Designing a minibinder for a CopG family transcriptional regulator

The target is a CopG family transcriptional regulator from Pseudomonadota, or possibly one domain of it: MKTLIFSMALLTAASGVYAAEKSVTVYHDPNCGCCTGWVQHMRDAGYSVNAIRTADMSAIKQKLKVPAALASCHTAVVDDTGQIVEGHVPASVVDKLITKRSVTGVAAPGMPANSPGMGPMDGNLVTVDFSGQPFSRD

The starting design is a minibinder of 70 residues: QYYFNANGFQDKNGKVFFENLKGMDRKAQIEIVAQTLRSYKEYQKKGMDDPYPWASYEELEKYYEELKKQ

The site combines a helical patch at target A69 and L70, a loop running from P109 to M118, strand residues V126, V128 and R137, and loops around N124 and G132. The binder lays its second helix across this surface, with further contacts from its first helix and loops. All structures and outcomes here are computed predictions that have not been tested by experiment.

Would Y43->E, in the binder's second helix, strengthen its grip on the target? No, it is predicted to weaken the grip greatly. Y43 hydrogen bonds to the backbone of target M111 and rests against M111, A113 and M118. With glutamate, the binder has no reliable placement. A short, charged side chain probably suits these nonpolar neighbours poorly, and it cannot donate a hydrogen bond as tyrosine does. Y43 stays.

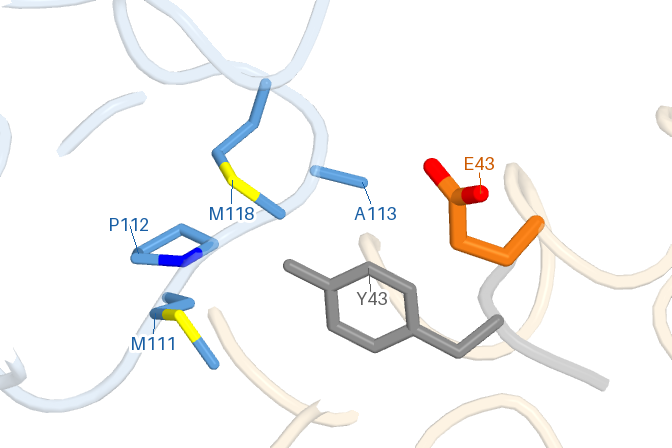
Y43->E beside target M111, P112, A113 and M118, with the old side chain in gray, the new one in orange and target residues in blue. The close-ups each come from a single predicted structure, whose polar contacts are dashed; the discussion ignores those that don't recur across predictions.

Is the Q35->L mutant predicted to bind the target more strongly? No, it appears to bind more weakly. Q35, midway along the second helix, lies against target P112 and V126 and hydrogen bonds to the V126 backbone. The mutant's position on the target is uncertain. Leucine matches the nonpolar surroundings, but its side chain cannot make that bond, which may be the cost. Q35 stays.

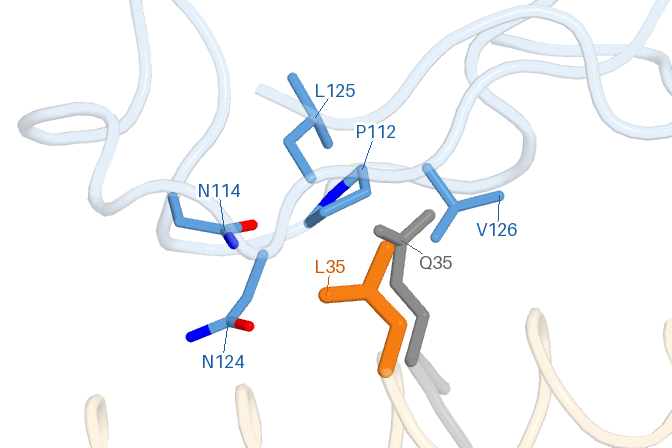
Q35->L with target P112, N114, N124, L125 and V126.

Assume N7->L and F9->I are introduced in the binder's opening loop. Is binding predicted to drop? No, it is predicted to stay about level. The binder shifts, but neither position holds a lasting contact before or after, so the new side chains seem to have little to act on. Neither edit is kept.

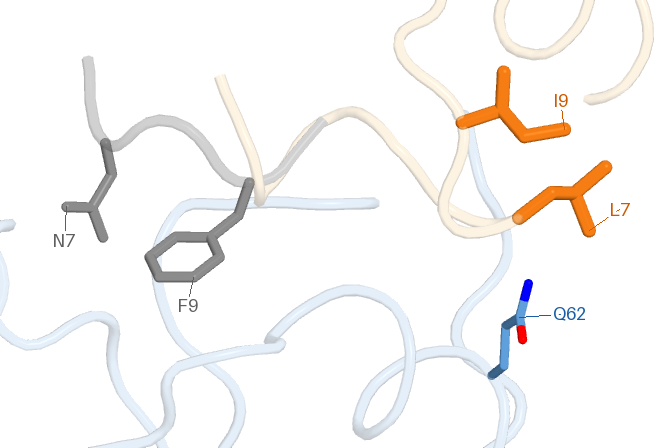
N7->L and F9->I with target Q62, the old binder overlaid on the new pose.

Say we engineer N7->A and Q35->R into the binder. Gain, loss, or no real change? A large predicted loss, with no dependable bound arrangement, and both edits are dropped. Binder N7 has no stable contact to lose, whereas Q35 bonds to the backbone of target V126. A long, charged arginine in that spot is the likelier cause, though this mutant does not separate the edits.

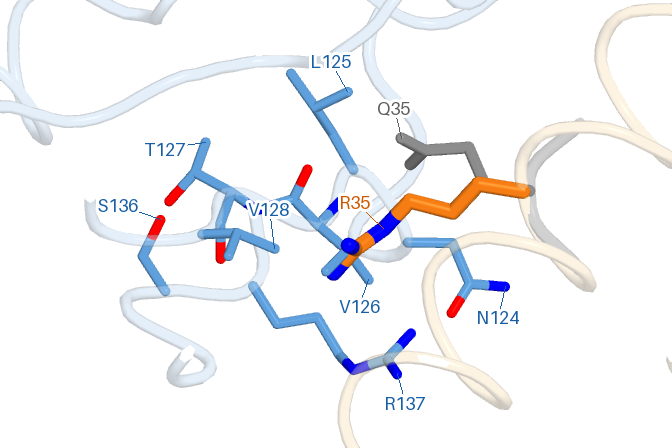
Q35->R overlaid on the earlier pose, with target N124 through V128, S136 and R137.

Would R38->L, in the second helix, tighten the binder's hold? No, the modelled hold weakens. R38 hydrogen bonds to the backbone of target N124 while sitting near the like charge of target R137. Leucine removes both the repulsion and the bonding group, and the binder no longer settles convincingly. The arginine's bond may be worth more than its charge costs, and R38 stays.

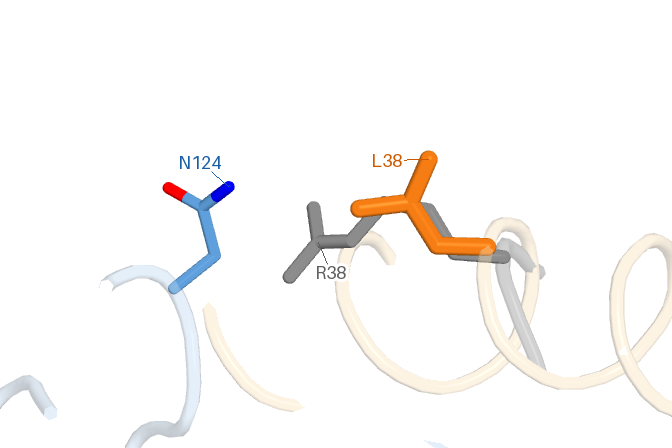
R38->L beside target N124.

Is the A6->F mutant predicted to bind more strongly? No, it appears comparable. In the opening loop, A6 touches target M111, while phenylalanine meets target S72, C73 and G110 as the binder shifts. The larger side chain seems to trade one patch for another without net benefit, and it is not kept.

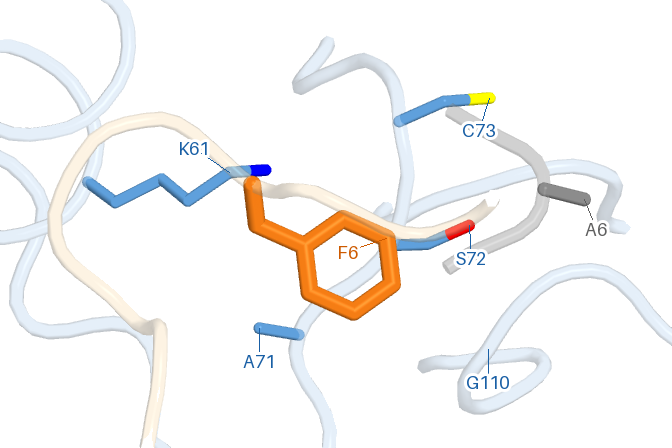
A6->F with target K61, A71, S72, C73 and G110, the old binder overlaid on the new pose.

Assume Y43->F is introduced. Is binding predicted to drop? Yes, it is, and the binder's placement becomes unreliable. Phenylalanine retains the ring that lies against target M111, A113 and M118 but lacks the hydroxyl. This suggests that the bond to the M111 backbone matters, while the milder loss than with glutamate suggests that the ring helps too. Tyrosine stays.

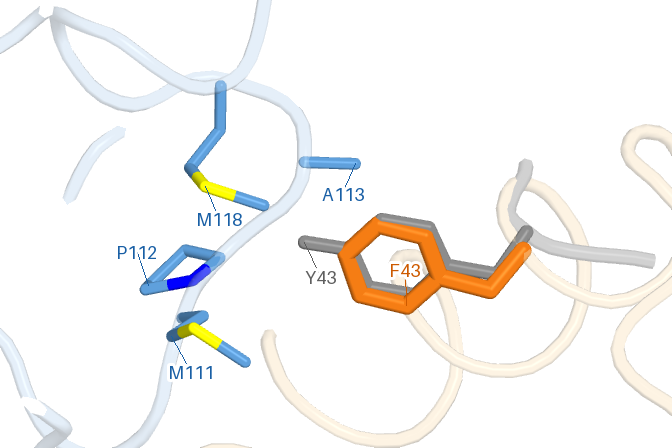
Y43->F with target M111, P112, A113 and M118.

Say we make G8->A and M24->V. Gain, loss, or no real change? A predicted gain, and this mutant becomes the best design so far. M24, in the loop before the second helix, contacts target A69, L70 and G132, whereas valine only grazes L70, V128 and G132. Binder position 8 has no persistent contact either way.

Elsewhere, binder Q35 exchanges packing against target V126 for L125, K27 leaves target P134, and R38 is no longer close to target R137. Less repulsion, or a loop stiffened by replacing glycine, could help, but the contacts give no clear explanation.

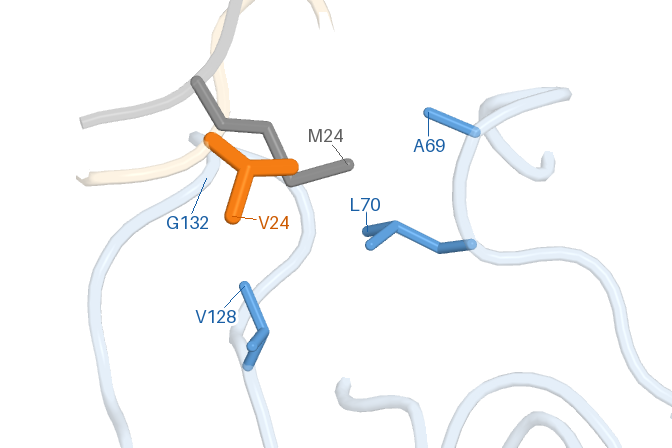
M24->V with target A69, L70, V128 and G132.

Would N5->L with Y43->Q strengthen this design's grip? No, the predicted grip is far weaker, with no trustworthy docking, and neither edit is kept. Binder N5 only brushes target G110, while Y43 here bonds to the backbones of target M111 and A113 and lies against A113 and M118. Glutamine can donate a hydrogen bond but lacks the ring and its reach. That fits the other losses at position 43, although N5->L may contribute.

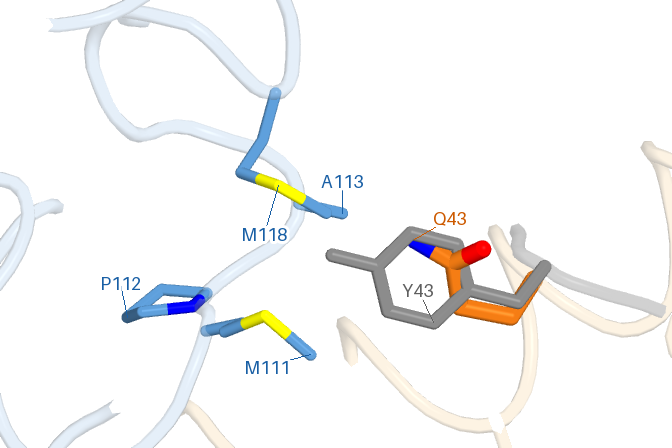
Y43->Q with target M111, P112, A113 and M118.

Is the mutant with D25->S and K27->E predicted to bind more strongly? Yes, it appears to, and both edits carry forward. Binder position 25 keeps its backbone bond to target G132. Serine gives up aspartate's packing against target Q133 and P134 but adds a hydrogen bond to the G132 backbone. Early in the second helix, E27 reaches target P134, where K27 has no lasting contact.

Binder V24, A28 and Q35 also gain packing against target L70, V128 and V126 respectively, while Y43 loses its bond to target A113. The pair may seat this end of the helix more snugly.

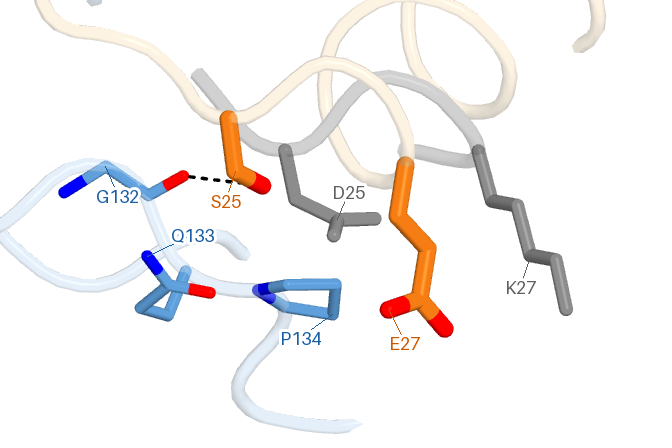
D25->S and K27->E with target G132, Q133 and P134.

Assume V24->A and K46->L are introduced. Is binding predicted to drop? Yes, sharply, so both are discarded. V24 rests on target L70, but the smaller alanine only skims A69. In the second helix, K46 hydrogen bonds to the backbone of target M118, while leucine finds no stable partner. The binder shifts, bringing N20 against target A68 but losing the backbone bond from S25 to target G132 and the contact of A28 with target P134. Loosening both ends of the helix may explain the loss, with each edit's share unknown.

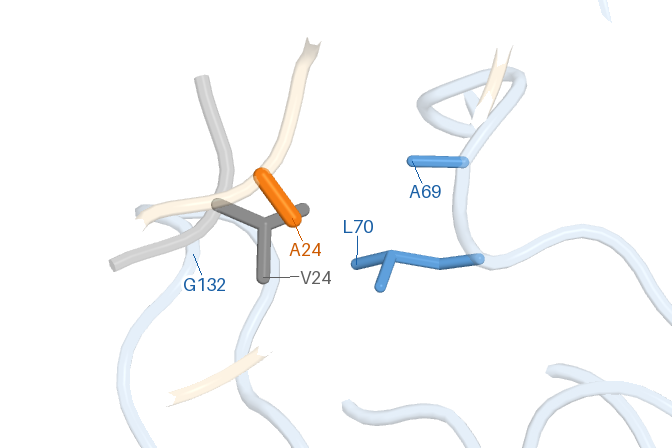
V24->A with target A69, L70 and G132.

Say we put E27->K and R38->K into the second helix. Gain, loss, or no real change? A predicted loss, and neither is kept. Position 27 touches target P134 with either side chain. K38, however, hardly reaches target N124 and lacks arginine's bond to its backbone. Together with the leucine result, this points to arginine's reach and bonding, though the charge reversal at 27 may also count.

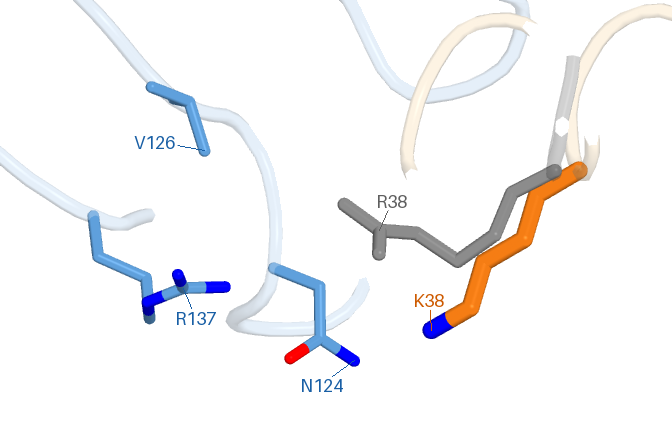
R38->K with target N124, V126 and R137.

Would N20->E, in the first helix, strengthen the binder's grip? Yes, predicted binding strengthens, giving a new best design so far. N20 only grazes target A69, whereas the longer glutamate lies against A68. The binder shifts, S25 gains a hydrogen bond to target Q133, and Q35 loses contact with target L125. No new salt bridge appears, so reach and seating may matter more than charge.

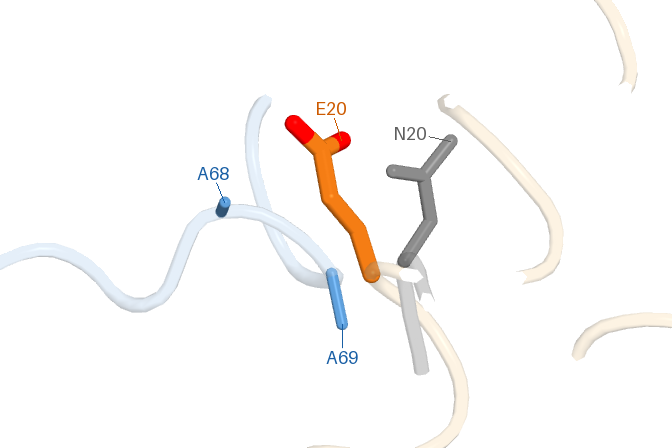
N20->E beside target A68 and A69.

Is the mutant combining D11->F, G14->A, D50->E and W54->F predicted to bind more strongly? Yes, it appears to, and all four edits are kept. In the opening loop, F11 puts a nonpolar ring against target A68, where aspartate has no stable contact. Binder E20 gains contact with target A69, while S25 loses its bond to target Q133. Position 14 in the first helix and loop positions 50 and 54 make no lasting contact before or after. Better cover of the alanine patch or a steadier first helix could explain the gain, but no edit is isolated.

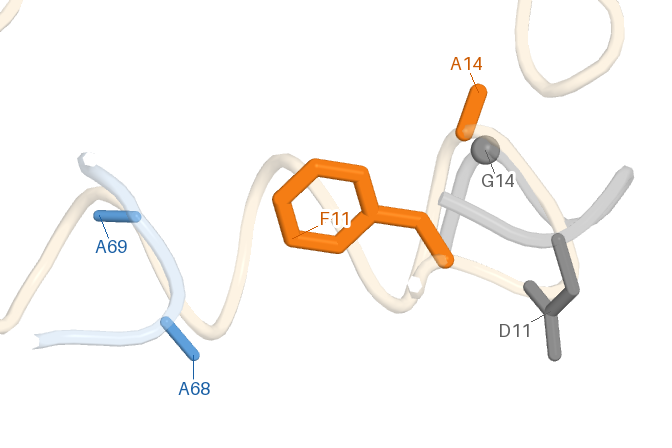
D11->F and G14->A with target A68 and A69, the old binder overlaid on the new pose.

Assume A28->L, E31->F, Q35->Y and R38->T are introduced along the second helix. Is binding predicted to drop? Yes, greatly, and the binder has no credible placement. In the best design so far, A28 fits against target V128 and P134, E31 touches target V126 and forms a salt bridge with R137, and Q35 and R38 bond to the target backbone. The edits replace these polar groups and add bulk at 28, 31 and 35, probably spoiling both bonding and fit. None is kept.

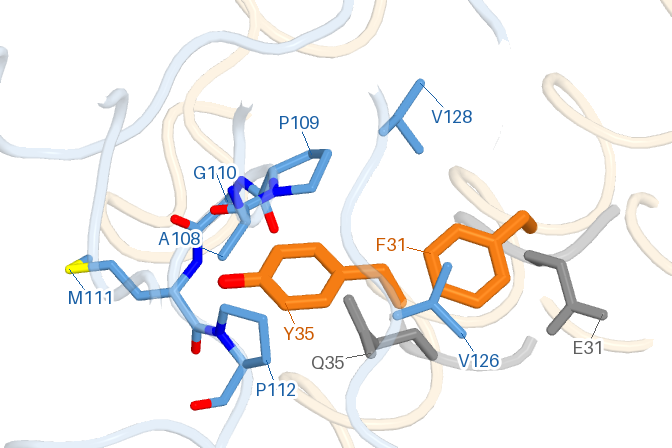
Q35->Y and E31->F overlaid on the earlier pose, with target A108 through P112, V126 and V128.

Say we engineer Y3->F and F11->Q into the opening loop. Gain, loss, or no real change? No real change is predicted, and the edits are left out. Position 3 moves from target N31 to M111 and M118, plausible partners for a nonpolar ring, while position 11 loses target A68. Binder F9 gains target A71, but A8 leaves target C73 and E20 leaves target A69. These changes may roughly cancel.

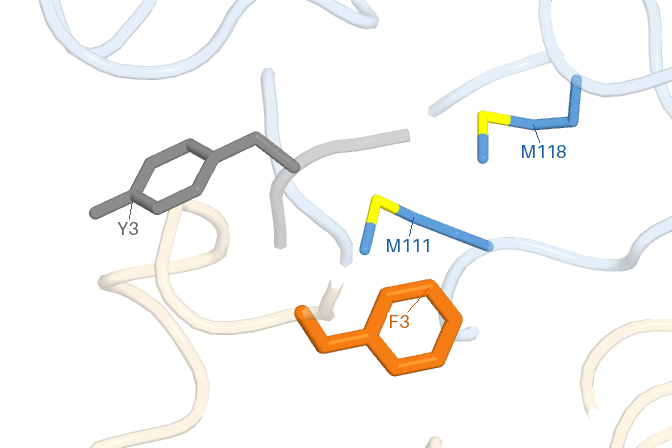
Y3->F with target M111 and M118, the old binder overlaid on the new pose.

The best design overall carries G8->A, D11->F, G14->A, N20->E, M24->V, D25->S, K27->E, D50->E and W54->F. It is predicted to bind far better than the start, with a confidently modelled interface: QYYFNANAFQFKNAKVFFEELKGVSREAQIEIVAQTLRSYKEYQKKGMDEPYPFASYEELEKYYEELKKQ

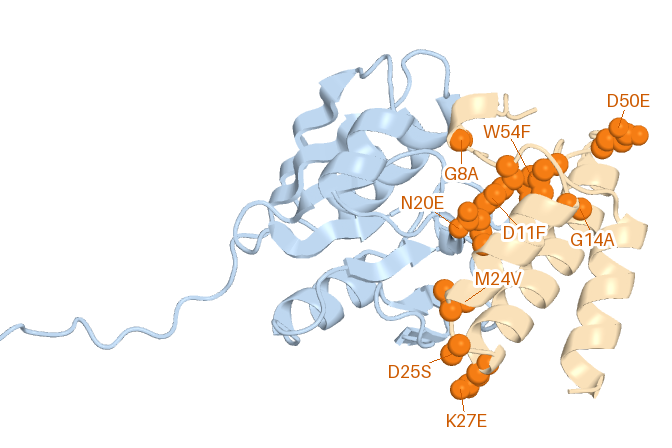
The final complex, with the target pale blue, the binder pale orange and side chains that differ from the start as orange spheres.

Against this target, the predictions favor a helix that hydrogen bonds to exposed backbone while covering nonpolar side chains. Binder Y43, Q35 and R38 have the clearest support, bonding to target M111, V126 and N124 respectively, and every mutant that replaces any of them fares worse. The modelled interface also uses a small A28 and a nonpolar I32 against target V128, an acidic E31 facing target R137, and S39 bonding to target A113, though none is tested alone.

Around that helix, the predictions favor glutamate at binder position 20, beside target A68. With less certainty, because they arrive alongside other edits, they favor V24 on target L70, S25 on the backbone of target G132, E27 by target P134 and F11 over target A68. The opening loop appears to tolerate change at several positions. The moves to avoid are stripping the backbone-bonding groups from the second helix, even by swaps as mild as tyrosine to phenylalanine, and probably crowding its binding face with bulky side chains.